# Editing an antibody Fv against a Clostridium Rho N-terminal domain protein

The target was a Rho termination factor N-terminal domain-containing protein from Clostridium: MYKLQKLNVIKIVDNENSKEKLILQGFEVIENTDGEAVKYNKLTVDKLKELAKEKGLENYSNMKKEELIAALKELDNAE

The starting antibody Fv was: VH: EVQLVESGAEVVKPGASVKMSCKASGYNINKYGMHWIKQTPGQGLEWIGAINFSNGKTSYTQKFKVKATLTSDKSSSTAYMQLSSLTSEDSAVYFCARSIIGYGGSMAYWGQGTSVTVSS VL: DIVMTQSPASLTVSLGQRATISCRASKSVTSYGVSYLHWYQQRPGQPPKLLIYLASKLASGVPARFNGSGSGTDFTLNIHPVEEEDAATYYCQHSEERPVTFGSGTKLEIK

Co-folded model of the target and the binder:
């Protein structure tokens, strides 16, 4: 289950195809199946480093915010 | 020091196959994917595909799904690319390249290139 | 596939002046505030060399006279001041999705 937002509009979908269609229309995912927000750009660097540590990324302490976001996206897609 | 060393130049006949190698050193190969890029004067740079050393998973540009086969050997730290059913359009320089996690899929390190010439 | 359009195809710049190279993506390559757009330099007979990653970050050993900017679909590489060693072909590349694709290249000559 995904919750997506564009401006003041919120939509909830339960499959990848519908999620991807909404992203193409300019929506952003704000919650995933576990209810966790997936907007890495809204997190602090300290929180991003904490998530990187939980996911087993090495050398995260020297990464800038954008590098942390890119790395977390890469790790999320490795499944 | 990270190094990617590619196999030597190949001159082959149409219809043959060629298998080239990219030997990696100076890093933990299980943490990085290996990419392959074709360069020709008329087509510029074309991403062929990538292989993950840790699990062997591959992805390809559609154009190359039948033409190219990517494999790897963890024990020798070597990635391979085989090109099949060669034609003159396959004459090119082929690079292997490595990304860095956190660099967004940019190619931070490149091999020296393997030249393939398909000649009748 | 995302098409990367570079302009100009070639340019000639006087030593010490500014070179400006444009790269346009057919679809946004920015996701979650990160632009997945990279720049490479390639001198004749050499492999490409990473100059700039994530639109604006300098790769190791790249001098500060190289500057990348932009987001979404429109990106710019600036070289100022241009030096003789900058004579090369420059490529943009996106990695927002697979397949990753390259621009057609911009040849920079120094006069």
């Amino acid at each position: 289950m995904y919750k997506l937002q564009k401006l003041n509009v919120i939509k909830i979908v339960d499959n990848e195809n519908s999620k991807e269609k909404l992203i193409l229309q300019g929506f952003e995912v704000i919650e995933n199946t576990d209810g966790e927000a997936v907007k890495y750009n809204k997190l602090t660097v300290d929180k991003l480093k904490e998530l990187a540590k939980e996911k087993g990324l090495e050398n995260y302490s020297n990464m800038k915010k954008e590098e942390l976001i890119a790395a977390l996206k890469e790790l999320d897609n490795a499944e | 020091e990270v190094q990617l060393v590619e196999s030597g130049a190949e001159v082959v006949k149409p219809g043959a196959s060629v298998k080239m190698s990219c030997k990696a050193s100076g890093y933990n190969i299980n943490k990085y994917g290996m990419h392959w890029i074709k360069q020709t004067p008329g087509q510029g740079l074309e991403w062929i595909g990538a292989i993950n050393f840790s699990n062997g998973k591959t992805s390809y540009t559609q154009k190359f799904k039948v033409k190219a086969t990517l494999t790897s050997d963890k024990s020798s730290s070597t990635a391979y690319m085989q090109l099949s059913s060669l034609t003159s359009e396959d004459s090119a320089v082929y690079f292997c390249a490595r990304s860095i996690i956190g660099y967004g899929g940019s190619m931070a390190y490149w091999g020296q290139g393997t030249s393939v010439t398909v000649s009748s | 596939d995302i098409v990367m359009t570079q302009s100009p195809a070639s340019l000639t710049v006087s030593l010490g002046q500014r070179a400006t190279i444009s790269c346009r993506a057919s679809k946004s390559v920015t996701s979650y505030g990160v632009s997945y757009l990279h720049w490479y330099q390639q001198r004749p007979g050499q492999p490409p060399k990473l100059l700039i990653y994530l639109a604006s970050k300098l790769a190791s050993g790249v001098p500060a006279r190289f500057n990348g900017s932009g987001s979404g679909t429109d990106f710019t590489l600036n070289i100022h001041p241009v030096e003789e060693e900058d004579a090369a072909t420059y490529y943009c590349q996106h990695s927002e999705e697979r397949p990753v694709t390259f621009g057609s290249g911009t040849k920079l000559e120094i006069k």

The site centred on a target helix bearing E66, E67, K73 and E74 among the nonpolar I69, A70, A71 and L75. Around it lay V38 to N41, the loop containing L57 and E58, and the tail ending at E79.

Numbering is sequential along each chain. Binder residues are marked VH or VL, and unmarked residues belong to the target. Each design was made from, and compared with, the best so far, called the template. All structures and outcomes here were computed, not measured.

## 1. VH G105→A / VL S31→D

In the template, VH G105 grazed E74 and VL S31 grazed K73. Editing both was predicted to reduce binding. No reliable pose emerged to explain the loss, and the starting Fv remained the template.

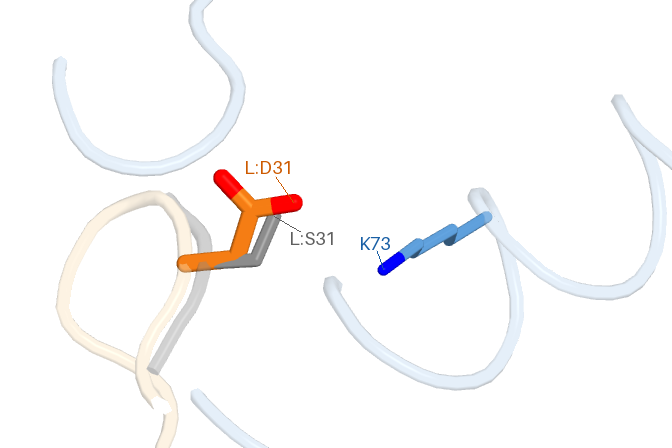
VL S31→D is overlaid on the template's pose near K73, with the old side chain gray, the new one orange and the target blue. Each close-up shows one of several predicted models, with close polar atoms joined by dashes; the discussion ignores those that don't recur across predictions.

## 2. VH K31→T / VH K57→R / VH I100→L

VH K31 formed a salt bridge with E58, while VH K57 and VH I100 only brushed E79 and E74, respectively. Predicted affinity decreased following these edits, and they were dropped. Threonine cannot form that salt bridge, but the pose was too uncertain to establish a cause.

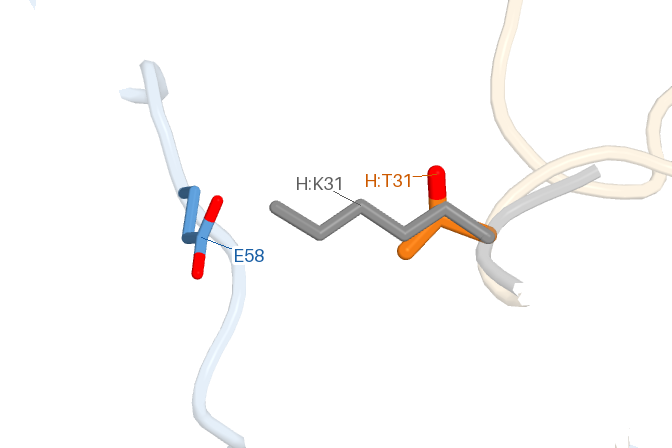
VH K31→T is overlaid on the template's pose beside E58.

## 3. VL Y32→Q / VL V100→F

VL Y32, in CDR-L1, rested against K39; VL V100, in CDR-L3, had no lasting target contact. Owing to these edits, the modelled complex strengthened greatly, and this design became the template.

VL Q32 lay against N41 and hydrogen-bonded to the backbone of Y40 and N41, while VH I101 gained packing with E74. A flexible amide plausibly suited this exposed backbone better than a ring, although an indirect contribution from VL F100 could not be excluded.

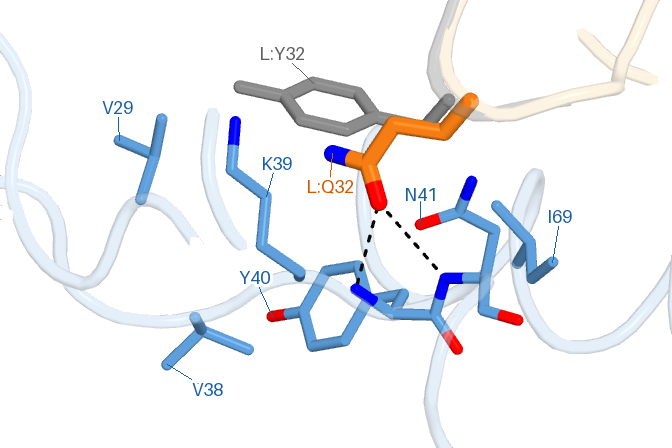
VL Y32→Q is shown with K39, Y40 and N41.

## 4. VH I101→Y / VL K57→R

VH I101, in CDR-H3, sat among L57, A71, E74 and L75. VL K57 lay along E66 and E67, forming a salt bridge with E66. Against the template, the variant roughly tied on predicted affinity and was not adopted.

The pose shifted. VH Y101 contacted M63, E67 and A71 and hydrogen-bonded to E67, and VL R57 paired with both E66 and E67. VH K31 lost its salt bridge to E58, so gains and losses may have cancelled.

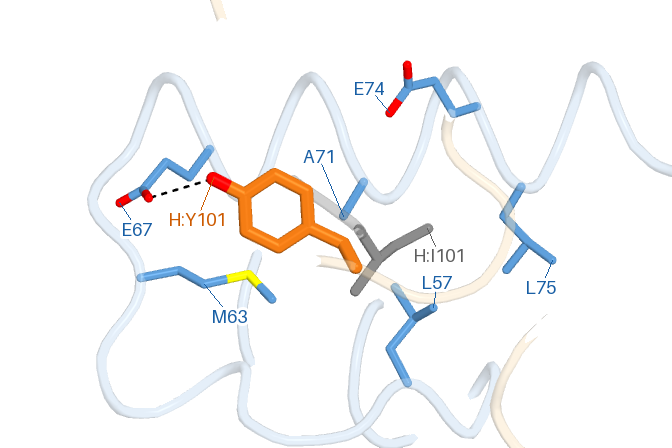
VH I101→Y is shown among L57, M63, E67, A71, E74 and L75.

## 5. VH I101→Y / VH G105→A / VL S31→D

VH I101 contacted L57, A71, E74 and L75, VH G105 skimmed E74, and VL S31 had no regular partner. The prediction for this combination was enhanced binding, and all three edits entered the template.

VH Y101 packed against L57, E74 and L75, the VH A105 backbone hydrogen-bonded to E74, and VL D31 formed a salt bridge with K73. Charge pairing and a less flexible CDR-H3 may both have helped. Each edit had appeared in design 1 or 4 without a gain, suggesting that its value depended on the surrounding sequence.

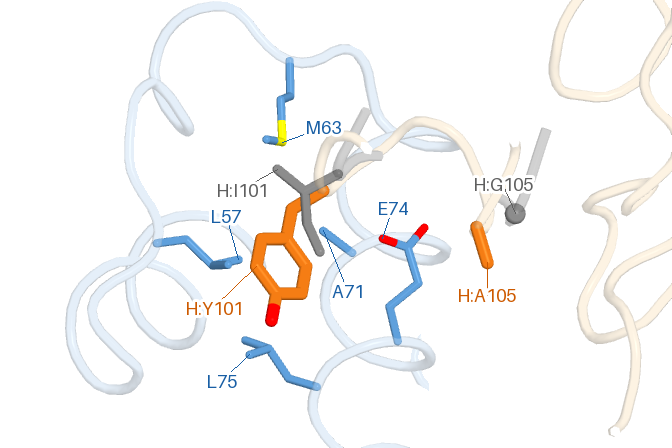
VH I101→Y / VH G105→A is shown with L57, E74 and L75.

## 6. VH Y103→F / VL Y53→W

VH Y103 made only glancing contact with E74, whereas the framework residue VL Y53 lay against E67 and hydrogen-bonded to it. Relative to the template, computed affinity decreased sharply, and neither edit was kept.

VH F103 reached L75 and A78, but VH Y101 left L57 and L75. VL W53 touched E67 without the hydrogen bond. Loss of a hydroxyl suited to that carboxylate was one plausible cause.

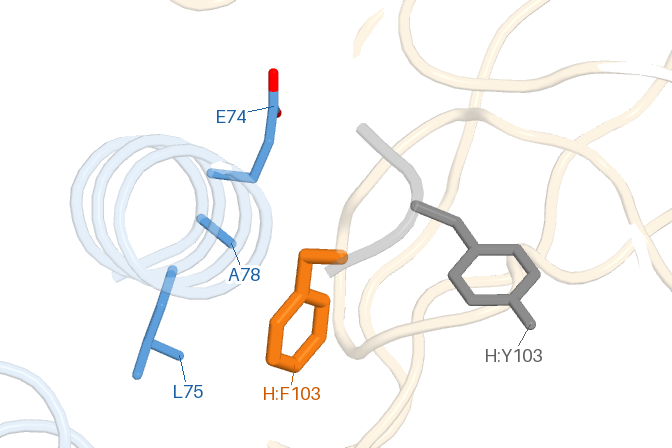
VH Y103→F is shown near E74, L75 and A78, with the template overlaid on the new pose.

## 7. VH N52→Y / VL Y53→N

VH N52, in CDR-H2, just reached A78, and VL Y53 held E67. With these edits, the modelled complex weakened greatly, so the template stood.

VH Y52 packed against A78, but VL N53, probably too short, lost steady contact with the target. VH Y101 also moved from L57, E74 and L75 toward M63 and E67.

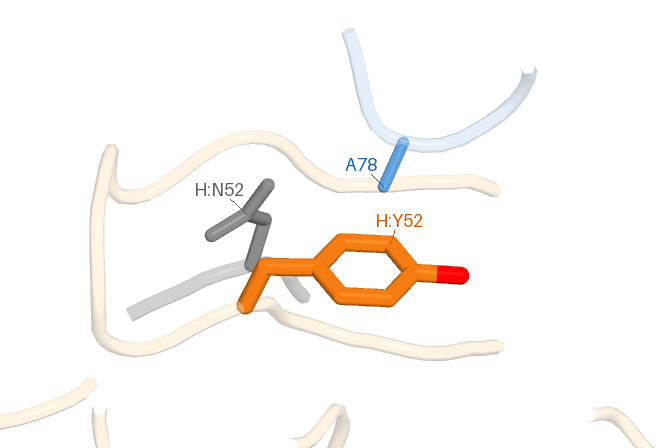
VH N52→Y is shown beside A78.

## 8. VH G102→T / VL Y53→W

The VH G102 backbone hydrogen-bonded to E74, as the VL Y53 side chain did to E67. Against the template, this variant lost heavily on predicted affinity and was discarded.

Both bonds disappeared. VH T102 instead contacted L57 and bonded to the E58 backbone, while VL W53 merely leaned on E67. A branched residue may have disfavored a loop shape that glycine allowed.

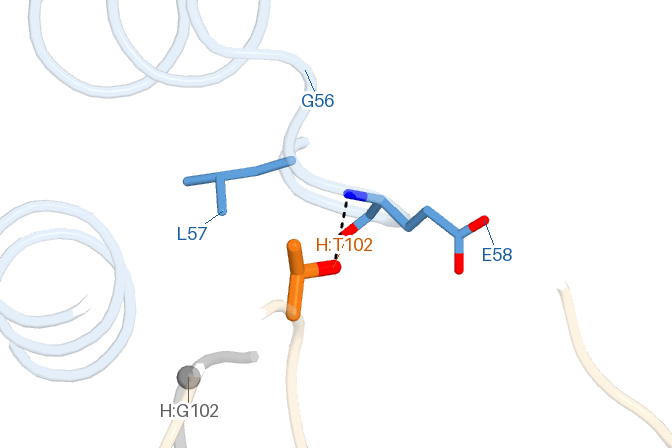
VH G102→T is shown near G56, L57 and E58, with the template overlaid on the new pose.

## 9. VH I100→F / VH G102→N / VH G104→S

VH I100 brushed E74, and both glycines bonded to it through their backbones. These edits were predicted to reduce binding severely and were not retained.

VH F100 had no stable contact, VH N102 turned to L57 and the E58 backbone, and VH S104 only grazed E74. VH Y101 lost its packing too. A new salt bridge from VL R98 to E74 apparently could not replace the loop's backbone grip.

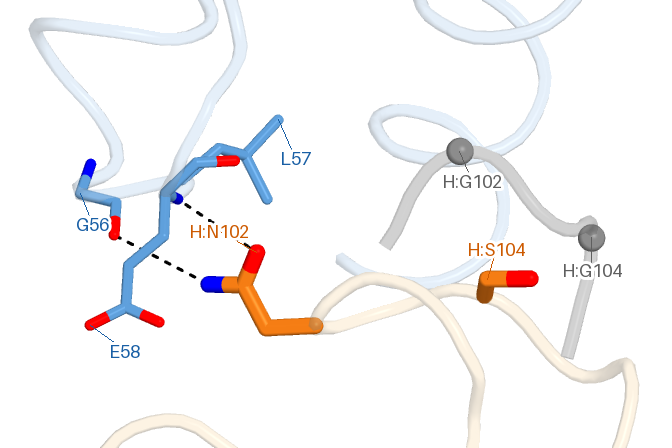
VH G102→N / VH G104→S is shown with G56, L57 and E58, with the template overlaid on the new pose.

## 10. VH G102→D / VL L54→F

VH G102 bonded to E74, and VL L54, in CDR-L2, covered E67 and A70. Expected affinity fell far below that of the template, which was kept.

The complex could not be placed reliably. Repulsion between aspartate and E74, or crowding of the helix by phenylalanine, remained conjectures.

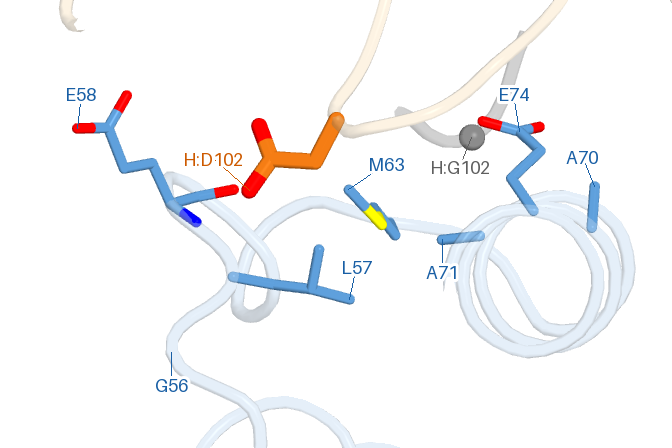
VH G102→D is overlaid on the template's pose near L57, E58, A71 and E74.

## 11. VH I100→N / VH Y101→W

VH I100 lay at the edge of E74, while VH Y101 packed against L57, E74 and L75. Owing to this pair, the modelled complex weakened, and the template was unchanged.

VH W101 kept those partners and added A71, while VH N100 made no persistent contact. The contacts did not explain the loss; the isoleucine may have supported the loop from within.

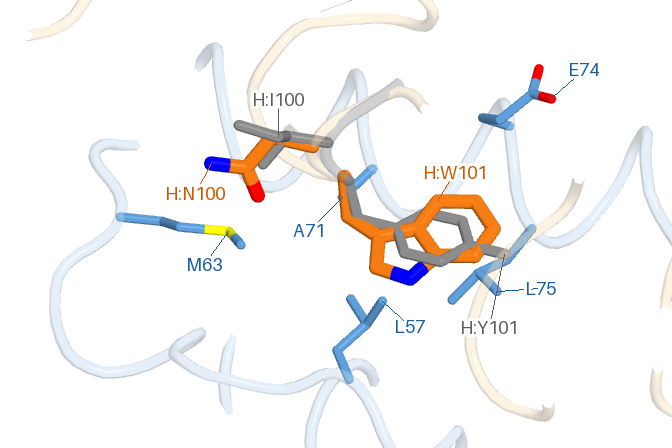
VH I100→N / VH Y101→W is shown with L57, A71, E74 and L75.

## 12. VH G104→S / VL G33→Q / VL K57→F

VH G104 bonded to E74, VL G33 skimmed E66, and VL K57 formed a salt bridge with E66. The variant lost to the template on predicted affinity and was set aside.

VH S104 lacked the backbone bond, and VL Q33 only brushed N41 and E66. VL F57 lay against K64, E66 and E67 but offered no charge, and VH Y101 slid toward M63. Trading polar bonds for packing probably suited this acidic surface poorly.

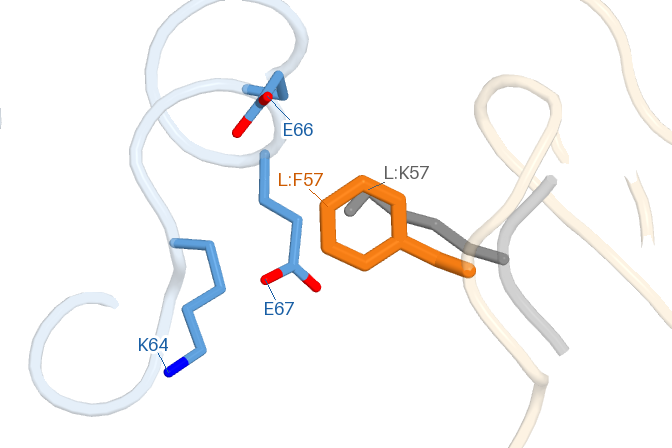
VL K57→F is shown with K64, E66 and E67.

## 13. VL G33→S / VL Y36→D

VL G33 scarcely met E66, whereas VL Y36 lay across A70 and K73. The prediction was greatly reduced binding, and both edits were dropped.

No dependable pose was obtained. Aspartate, though opposite in charge to K73, may have been a poor substitute for a ring covering alanine and the lysine's hydrocarbon stem.

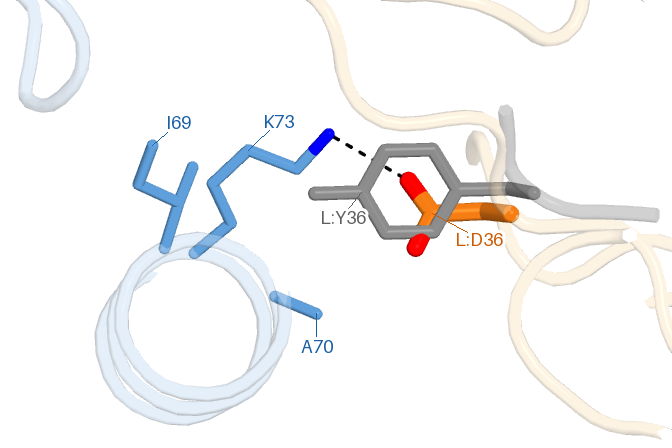
VL Y36→D is shown with I69, A70 and K73.

## 14. VH K31→Y / VH Y101→N / VH G102→V

In this template, VH K31 hydrogen-bonded to the G56 backbone, VH Y101 covered L57, E74 and L75, and VH G102 bonded to E74. Computed affinity decreased steeply after the edits, leaving the template in place.

The pose was unresolved. Removing a ring and placing a branched residue next to it could have disturbed both the packing and the shape of CDR-H3.

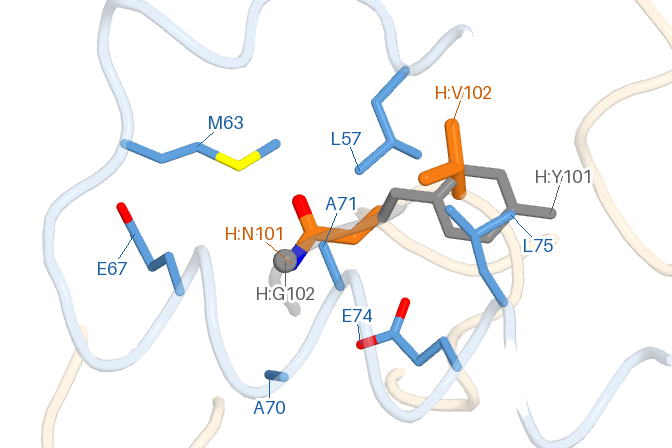
VH Y101→N / VH G102→V is overlaid on the template's pose near L57, E74 and L75.

## 15. VH K57→R / VL Y53→F

VH K57 lay against E79 and bonded to its backbone; VL Y53 bonded to E67. With these substitutions, the modelled complex weakened greatly, and neither was carried forward.

VH R57 kept its hydrogen bond, whereas VL F53 kept only its packing. As in design 7, VH Y101 left L57, E74 and L75 and bonded to E67. Removing the VL Y53 hydroxyl may have freed E67 to draw the loop away, although the arginine's effect was not isolated.

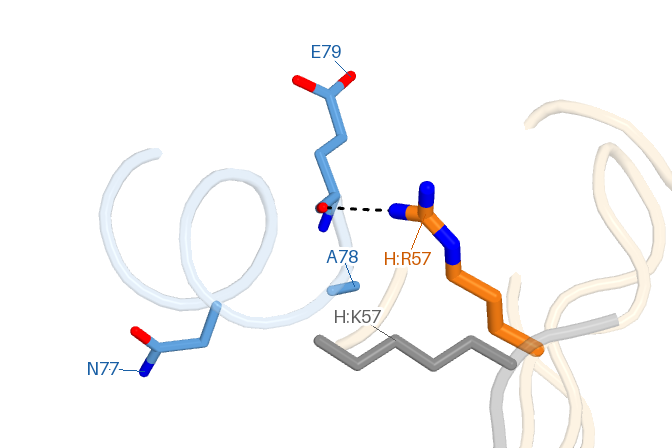
VH K57→R is shown with N77, A78 and E79.

## 16. VH Y32→L / VH G104→N

VH Y32 lightly touched E58, and the VH G104 backbone bonded to E74. Against the template, the variant lost by a wide margin on predicted affinity and was discarded.

VH L32 had no regular contact. VH N104 preserved the bond and reached A70, but VH Y101 lost E74 and L75. The added side chain may have displaced the loop even with that bond intact.

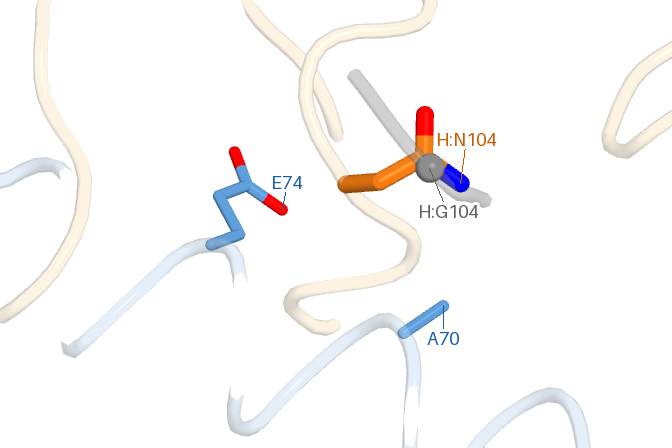
VH G104→N is shown with A70 and E74.

## 17. VH K57→R / VL V34→E / VL Y36→F

VH K57 bonded to the E79 backbone, VL V34 packed against E66 and I69, and VL Y36 covered A70 and K73. The edits were predicted to reduce binding sharply, so the template stayed.

There was no trustworthy pose to inspect. Glutamate beside the acidic E66 and nonpolar I69 was a plausible liability, but the other edits could also have contributed.

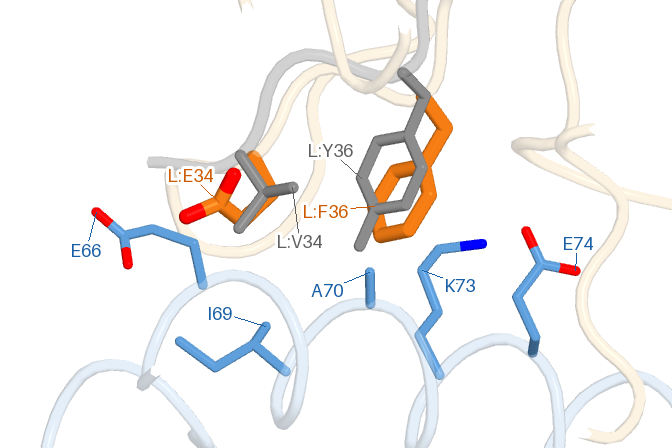
VL V34→E / VL Y36→F is shown with E66, I69, A70 and K73.

## 18. VH S99→I / VL T30→I

Neither VH S99, in CDR-H3, nor VL T30, in CDR-L1, touched the target consistently. Predicted affinity increased following these edits, and both entered the template.

VH I99 packed against E74 and E79, while VL I30 remained without a steady partner. VH G33 and VH H35 gained hydrogen bonds to the E79 backbone, and VH K31 regained its salt bridge with E58. VH K57 lost its bond to E79, and VL E96 its salt bridge with K73. Better seating of the target's tail probably outweighed these losses, though neither edit was tested alone.

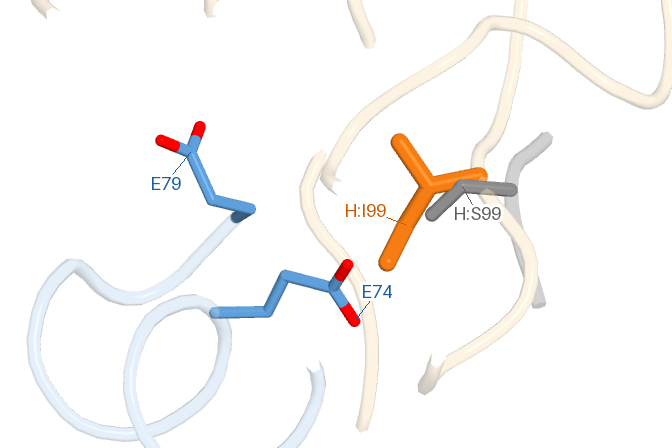
VH S99→I is shown with E74 and E79.

## The resulting Fv and its interface

Design 18 was the best overall: VH: EVQLVESGAEVVKPGASVKMSCKASGYNINKYGMHWIKQTPGQGLEWIGAINFSNGKTSYTQKFKVKATLTSDKSSSTAYMQLSSLTSEDSAVYFCARIIYGYGASMAYWGQGTSVTVSS VL: DIVMTQSPASLTVSLGQRATISCRASKSVIDQGVSYLHWYQQRPGQPPKLLIYLASKLASGVPARFNGSGSGTDFTLNIHPVEEEDAATYYCQHSEERPFTFGSGTKLEIK

It carried VH S99→I / VH I101→Y / VH G105→A and VL T30→I / VL S31→D / VL Y32→Q / VL V100→F. Its predicted binding was far better than the starting Fv's, and its interface was modelled with confidence.

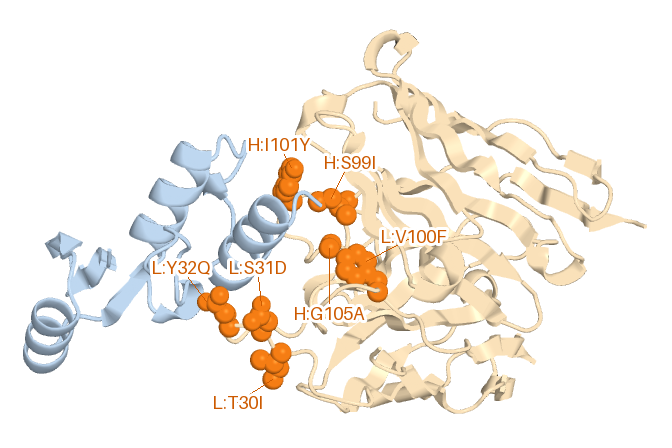
The final complex is shown with the target pale blue, the binder pale orange and side chains that differ from the start as orange spheres.

Because edits always came in groups, preferences at single positions remained inferences. In VH, the predictions favored a CDR-H3 that held E74 through the backbone of VH G102 to VH A105, with glycine at VH 102 and VH 104. Around it, they favored tyrosine at VH 101 against L57 and L75, an aliphatic side chain at VH 99 against E74 and E79, and lysine at VH 31 near E58. VH G33 and VH H35 held the tail's backbone.

In VL, they favored an acid at VL 31 for K73, a base at VL 57 for E66, and an amide at VL 32 for the Y40 and N41 backbone. VL Y53 supplied both ring and hydroxyl to E67, while VL V34, VL Y36 and VL L54 provided nonpolar cover around I69 and A70.

The predictions disfavored designs that enlarged VH G102 or VH G104, replaced VH I100, VL Y36 or VL Y53, or put an acid at VL 34. Extra packing did not rescue designs that gave up hydrogen bonds to E67 or E74.